# Designing a nanobody against the ubiquitin-like modifier HUB1

The target, HUB1: MIEVIVNDRLGKKLRVKCLSTDSVGDLKKVLAVQLGTAHGKVALHKGGVNLKDHISLDDYEVHDGTYLELYYL

The starting nanobody, numbered sequentially along the chain: QVQLQESGGGLVAAGGSLRLSCAASGNIFNITEMGWYRQAPGKERELVASITTGGGTDYADSVKGRFTISRDNAKNTVYLAMASLKPEDTAVYYCAARVFKLEGGVIILIGNNYYWGQGTQVTVSS

Predicted structure:
Amino acid sequence: MIEVIVNDRLGKKLRVKCLSTDSVGDLKKVLAVQLGTAHGKVALHKGGVNLKDHISLDDYEVHDGTYLELYYL
Amino acid sequence: QVQLQESGGGLVAAGGSLRLSCAASGNIFNITEMGWYRQAPGKERELVASITTGGGTDYADSVKGRFTISRDNAKNTVYLAMASLKPEDTAVYYCAARVFKLEGGVIILIGNNYYWGQGTQVTVSS
Repeated sequence: MIEVIVNDRLGKKLRVKCLSTDSVGDLKKVLAVQLGTAHGKVALHKGGVNLKDHISLDDYEVHDGTYLELYYL
Repeated sequence: QVQLQESGGGLVAAGGSLRLSCAASGNIFNITEMGWYRQAPGKERELVASITTGGGTDYADSVKGRFTISRDNAKNTVYLAMASLKPEDTAVYYCAARVFKLEGGVIILIGNNYYWGQGTQVTVSS
């Protein structure tokens, strides 16, 4: 169990508890619901690197307390 | 909890069409996506198509161009329009809904929190 912090860079900061084995796409889907948009209309970045949907969070070294940046497309 | 009620399965000749429906009820506000999975005898359950509450779709390669998933938000119902059916599409088709929790402003996506329908048989004859 990890907690990830997602900043939409527009004043919203979303906290998500998930498994490190969850995919980036799974995370984007839940974020999109909370943000009122489609998961294909957002991107997640870690340290400037765009995260691909089908890759697991732990493969990108996303751990408990990791900050991610959300970009609206 | 979420309840899923499926309909629309049956026997159809190769090249034919069917439309599956799945109505969701109960605590539906935390659904992130709904979709269809299928399981042929002796095979693992596989994703066929999914649609998010925001309208994003995903399809298995084997059904792209033949199947269309859609959503009626007013009825909380998803549909799978299946065209150009092949004998290899024969399977039990299951509706699924994925959910999350929201506790104290924190989104909780723990495990594969899916609800499943009872399944509907689709049989495509040669």

All structures and outcomes here are computed predictions, not laboratory measurements.

## Variant 1

Ile28→Ser/Val106→Ile/Tyr114→Arg, placed in the starting design, shifts predicted binding favorably. In the binder's CDR3, Ile106 lies against target Arg15 and Lys17 as valine did, while positions 28 and 114 have no stable contact before or after. Binder Thr32 gains contact with target Lys29, but no single change can be credited. This variant becomes the current lead.

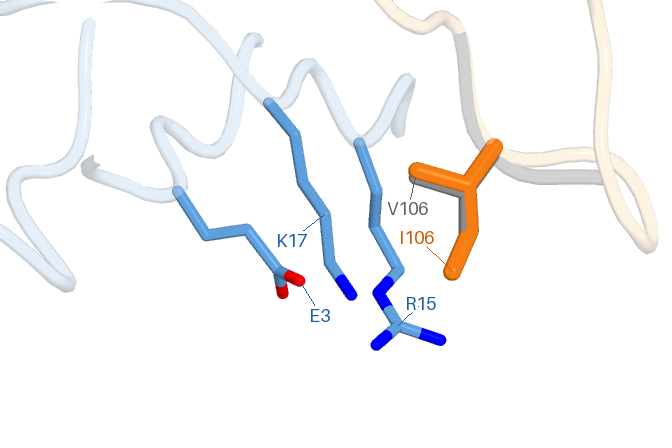
Val106→Ile beside target Glu3, Arg15 and Lys17, with the old side chain gray, the new one orange and target residues blue. Dashes in these pictures mark polar contacts in a single prediction; some don't hold up in repeat predictions, and the text doesn't count them.

## Variant 2

Once Glu33→Tyr/Gly56→Asn/Ile107→Gly is introduced, the modelled interaction weakens sharply, and no reliable complex emerges. In the lead, binder Glu33 forms a salt bridge with target Lys29, and Ile107 rests against target Val16, Val30 and Gln34. Losing either the charge or the hydrophobic side chain could be responsible. Gly56 only grazes target His39. The lead is retained.

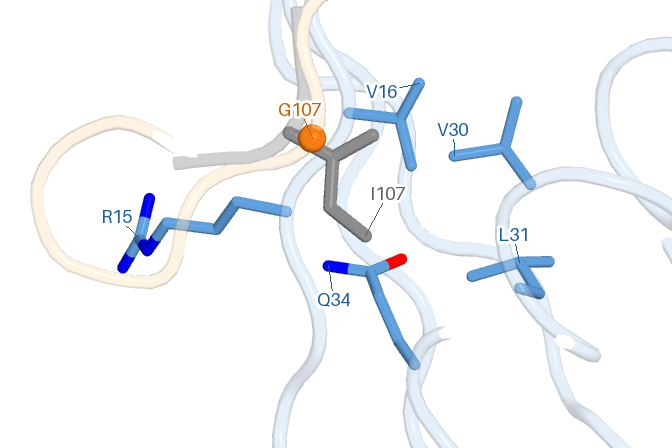
Ile107→Gly with target Arg15, Val16, Val30, Leu31 and Gln34.

## Variant 3

In the predictions, Leu102→Tyr/Leu109→Gly appears to compromise binding, and the binder's placement becomes uncertain. The lead's Leu102 touches target Gln34, while Leu109 covers target Cys18 and Val30 and makes a backbone hydrogen bond to Lys17. Glycine may leave a cavity and loosen CDR3, although tyrosine could also contribute. Both leucines stay.

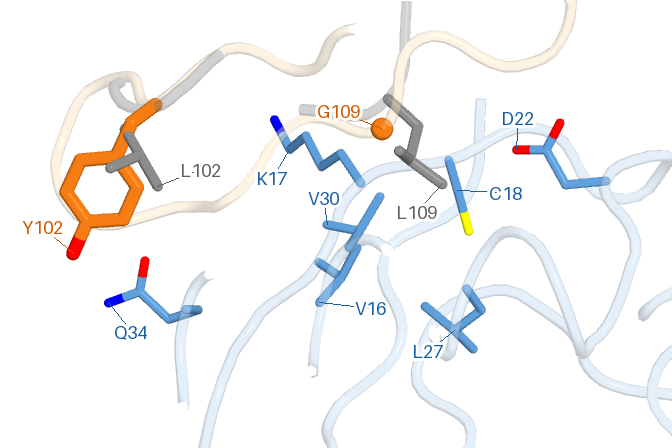
Leu109→Gly and Leu102→Tyr near target Lys17, Cys18, Val30 and Gln34.

## Variant 4

Gly56→Ser/Phe100→Trp moves predicted binding in a favorable direction. Binder Trp100 meets the same target helix residues as phenylalanine, Val30 and Val33, and its larger ring may cover them better. Ser56, like glycine, only brushes target His39. Binder Thr52 and Leu102 lose contact with target His39 and Gln34, respectively, yet the pair of changes is carried forward.

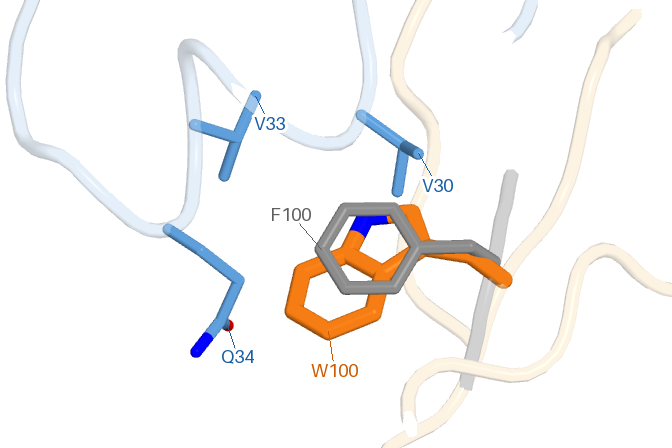
Phe100→Trp with target Val30, Val33 and Gln34.

## Variant 5

With Ile107→His/Asn113→Tyr, the computed interaction becomes much weaker and the complex is poorly defined. Binder Ile107 sits between a target strand and helix, where a polar ring probably suits Val16 and Val30 less well. Asn113 lies at the fringe, near target Leu19, Asp22 and Asp26, and tyrosine's effect there cannot be separated. Neither change is kept.

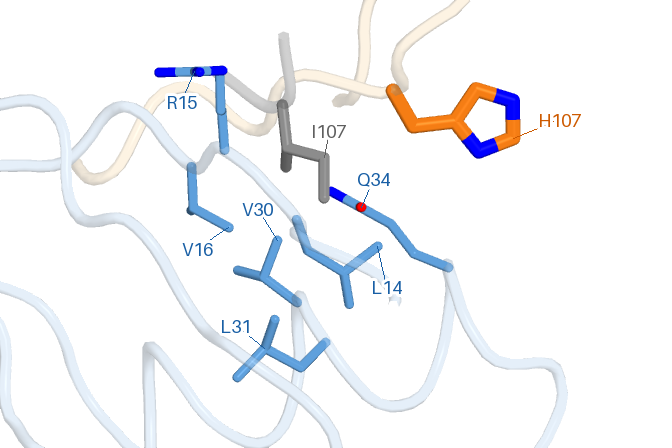
Ile107→His among target Leu14, Val16, Val30 and Gln34.

## Variant 6

Thr53→Ile/Ile108→Gly appears to compromise predicted binding severely, leaving no dependable binding geometry. The old contacts explain little: binder Thr53 only skims target Val33, and Ile108 skims target Met1 and Lys17. One possibility is that glycine makes the backbone between binder Ile107 and Leu109 too flexible. The lead stands.

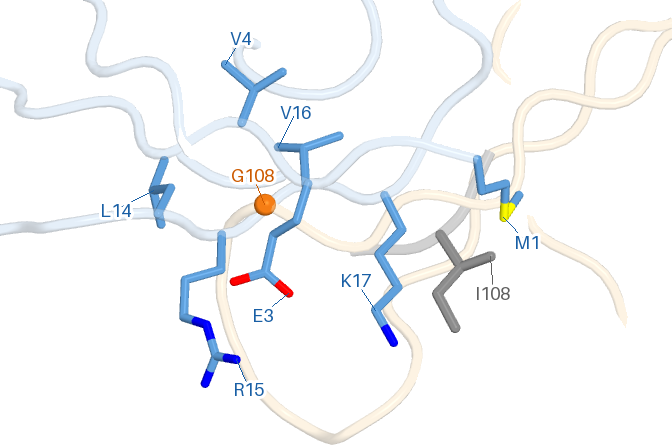
Ile108→Gly, laid onto the lead's pose, near target Met1, Val16 and Lys17.

## Variant 7

Glu33→Ser/Leu109→Gln/Gly111→Ser shifts modelled binding very unfavorably, and the binder has no clear position on HUB1. Serine cannot reproduce binder Glu33's salt bridge to target Lys29, and glutamine puts a polar group where leucine met target Cys18 and Val30. Either could matter, as could replacing Gly111, which lies at the edge of target Leu19. All three changes are dropped.

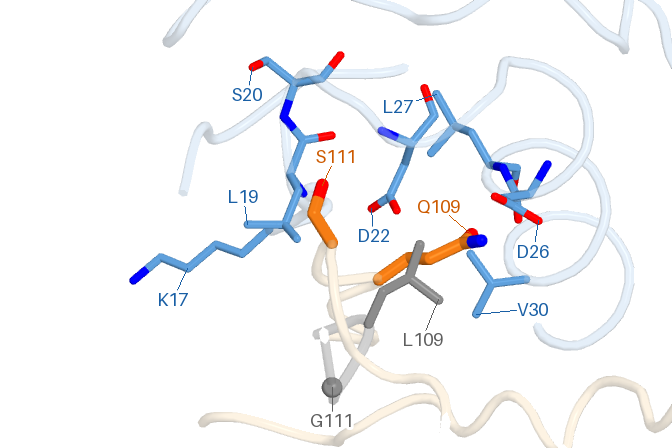
Leu109→Gln and Gly111→Ser, laid onto the lead's pose, near target Lys17, Leu19, Asp26 and Val30.

## Variant 8

Once Thr52→Gln is introduced, the predicted interaction weakens greatly, with no trustworthy arrangement of the two proteins. In the binder's CDR2, Thr52 rests against target Lys29. This single change suggests that the site suits a short, branched side chain better than a long, flexible one. Threonine stays.

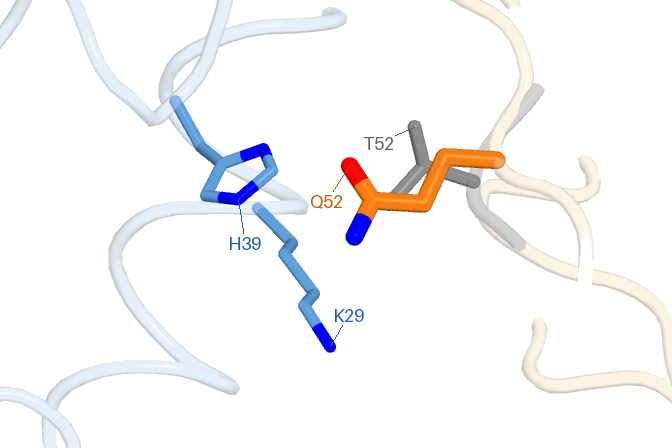
Thr52→Gln with target Lys29 and His39.

## Variant 9

By computation, Thr32→Leu/Gly54→Leu appears to boost binding. In the binder's CDR1, Leu32 keeps threonine's contacts with target Lys29 and Val30 and extends to Val33. In CDR2, Leu54 also reaches target Val33, where glycine made no lasting contact. Together they probably bury more of the helix's hydrophobic face, and this variant becomes the lead.

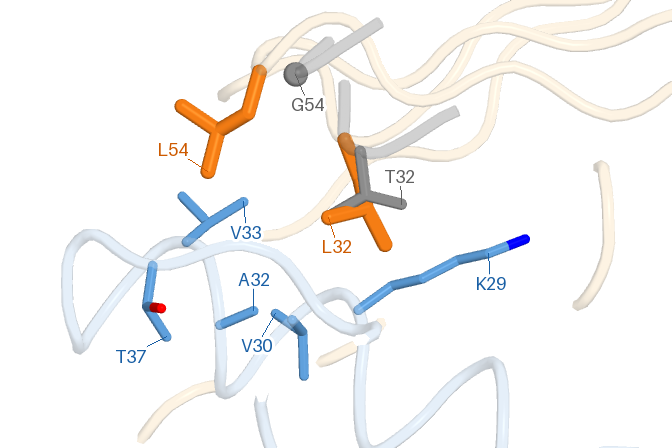
Thr32→Leu and Gly54→Leu around target Lys29, Val30, Ala32 and Val33.

## Variant 10

Glu33→Val/Trp100→Leu/Leu109→Phe, placed in the current lead, shifts predicted binding strongly for the worse and yields no credible complex. It removes the charge facing target Lys29, shrinks the cover over target Val30, Val33 and Gln34, and puts a rigid ring beside target Cys18 and Asp26. Any of these could be costly, and none is adopted.

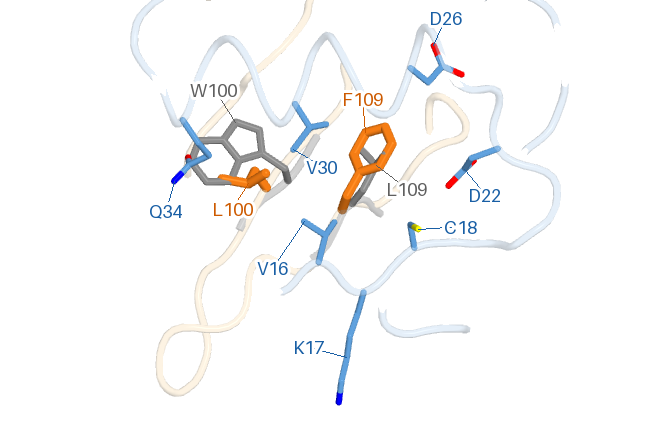
Leu109→Phe and Trp100→Leu near target Cys18, Asp26, Val30 and Gln34.

## Variant 11

After Ile106→Gln, the modelled interaction weakens markedly. Binder Gln106 still touches target Arg15 and Lys17 and even adds a hydrogen bond to Glu3, so the contacts alone do not explain the decline. Isoleucine and the original valine are both β-branched and nonpolar, which may favor an extended backbone and suit the aliphatic stems of those target residues. Isoleucine remains.

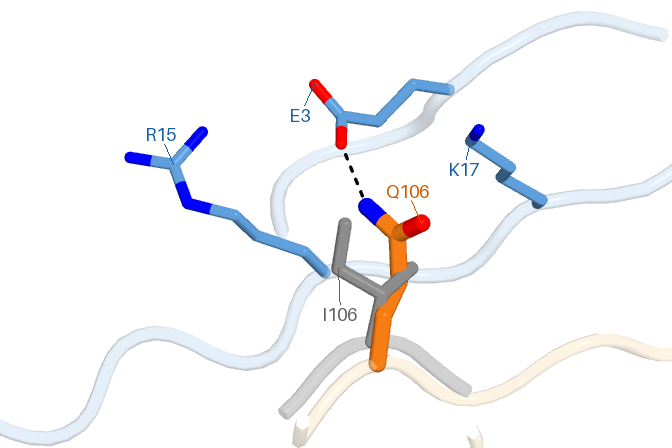
Ile106→Gln with target Glu3, Arg15 and Lys17.

## Variant 12

Ile107→Val appears to be roughly neutral for predicted binding. Binder Val107 preserves the backbone hydrogen bonds to target Arg15 and Lys17 and the contacts with Val16 and Gln34, but no longer reaches Leu14 or Val30. A slightly smaller branched hydrophobe seems sufficient. With no clear gain, the lead keeps isoleucine.

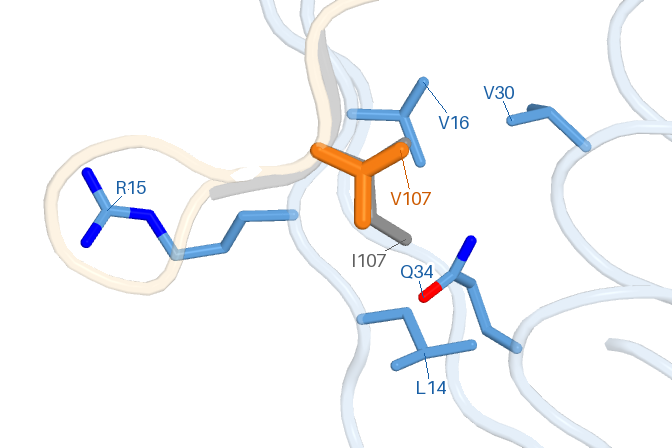
Ile107→Val among target Leu14, Arg15, Val16, Val30 and Gln34.

## Variant 13

Asn30→Pro shifts computed binding favorably. Neither residue makes a persistent target contact from this position in the binder's CDR1. Elsewhere, binder Leu54 reaches target Gly36, and Asp58 gains a salt bridge to target Lys29 and a hydrogen bond to His39. Proline may act indirectly, stiffening CDR1 and helping to seat the neighboring CDR2. It joins the lead.

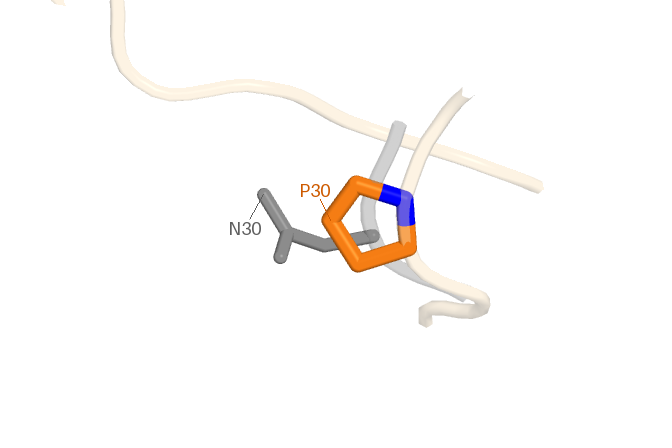
Asn30→Pro, with no target residue close enough to be drawn.

## Variant 14

Once Leu32→Val/Leu54→Ser/Asp58→Trp is introduced, the predicted interaction weakens substantially. Binder Val32 keeps target Lys29 and Val30 but misses Val33, as does the unchanged Thr53. Ser54 gives up target Val33 and Gly36, only brushing Thr37 and Ala38. Trp58 loses aspartate's bonds to target Lys29 and His39. Hydrophobic and polar losses may both contribute, and the lead is unchanged.

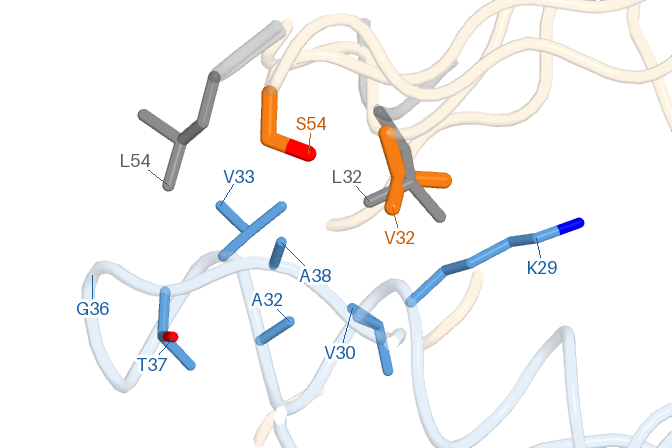
Leu32→Val and Leu54→Ser near target Lys29, Val30, Val33, Gly36, Thr37 and Ala38.

## Variant 15

In the models, Ile108→Thr appears to boost binding. Binder Thr108 settles against target Lys17, which isoleucine only grazed, and its smaller, more polar side chain may suit this edge while preserving β-branching. Binder Ser50 gains a hydrogen bond to target Lys29, although Arg98 loses its salt bridge to target Asp26 and Asn112 leaves target Leu19. The change is carried forward.

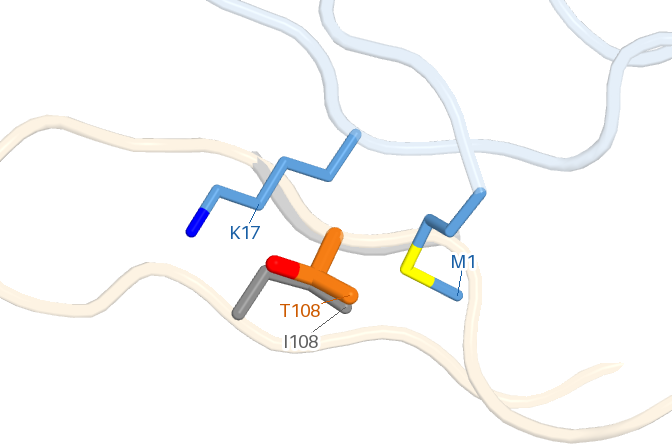
Ile108→Thr with target Met1 and Lys17.

## Variant 16

Leu32→Pro, placed in the current lead, shifts predicted binding very unfavorably. Binder Pro32 holds none of leucine's contacts with target Lys29, Val30 and Val33. Binder Glu33 and Thr52 also stop packing against Lys29, and Thr53 leaves Val33. New contacts from binder Thr52, Ser56 and Arg98 do not compensate. Proline probably distorts the loop where it meets the helix, and leucine is kept.

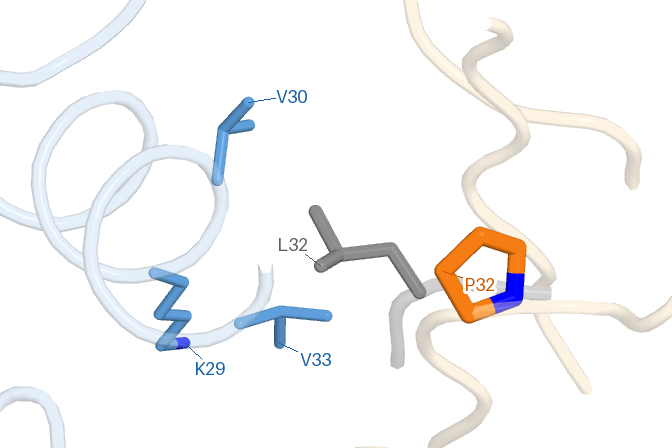
Leu32→Pro with target Lys29, Val30 and Val33.

## Variant 17

With Glu33→Asp, the modelled interaction weakens. Binder Asp33 retains the salt bridge to target Lys29 and still sits near the like-charged target Asp26, but no longer packs against the lysine. Binder Arg98 regains its bridge to Asp26 without rescuing the variant. Glutamate's extra methylene seems to matter, so Glu33 stays.

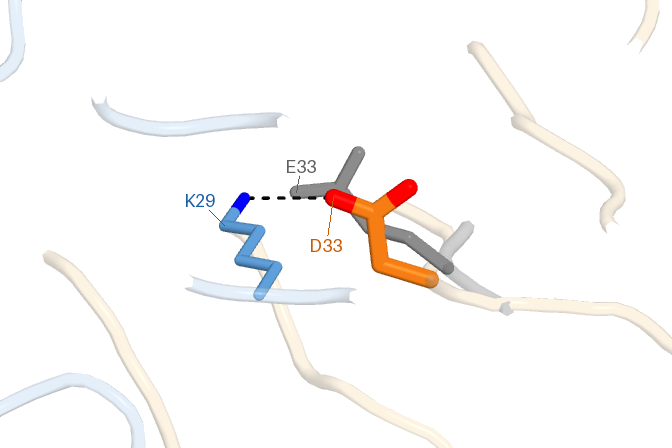
Glu33→Asp with target Lys29.

## The final design

The best design is variant 15, which accumulates the changes from variants 1, 4, 9, 13 and 15. Its interface is modelled with confidence, and its predicted binding is far better than that of the starting nanobody.

Final sequence: QVQLQESGGGLVAAGGSLRLSCAASGNSFPILEMGWYRQAPGKERELVASITTLGSTDYADSVKGRFTISRDNAKNTVYLAMASLKPEDTAVYYCAARVWKLEGGIITLIGNNRYWGQGTQVTVSS

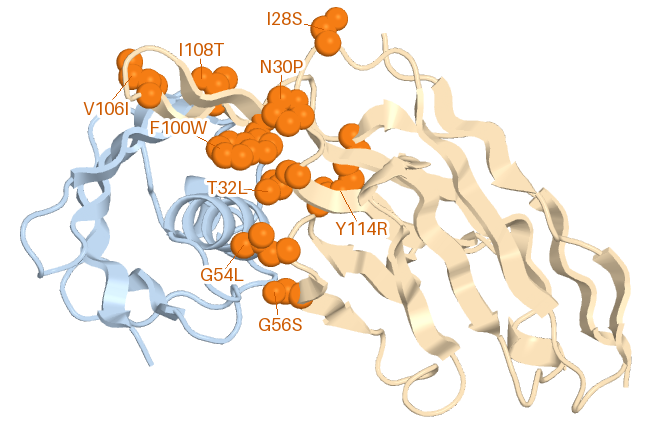
The final complex, with HUB1 pale blue, the nanobody pale orange and side chains that differ from the start as orange spheres.

## What HUB1 asks of a binder

The predictions favor an extended CDR3 whose backbone at positions 107 and 109 hydrogen-bonds to target Arg15 and Lys17. Binder position 106 prefers a branched hydrophobe, 107 accepts isoleucine or valine, 108 favors threonine, and 109 keeps leucine against target Cys18 and Val30.

On the target helix, the best models cover Val30 and Val33 with binder Leu32 and Trp100, with Leu54 also against Val33. They surround target Lys29 with binder Glu33, Asp58, Ser50 and the compact Thr52. Binder Arg98 and Arg114 pair with target Asp22 and Asp26, respectively, though neither pairing is tested alone. Proline helps at binder position 30, away from the contact surface.

The predictions argue against proline at binder position 32, aspartate at 33, and glutamine at 52 or 106. Glycine at 107 to 109 and uncharged residues at 33 also look risky, although these appear only alongside other changes. An added hydrogen bond or a preserved charge is not enough when the side chain's shape fits less well.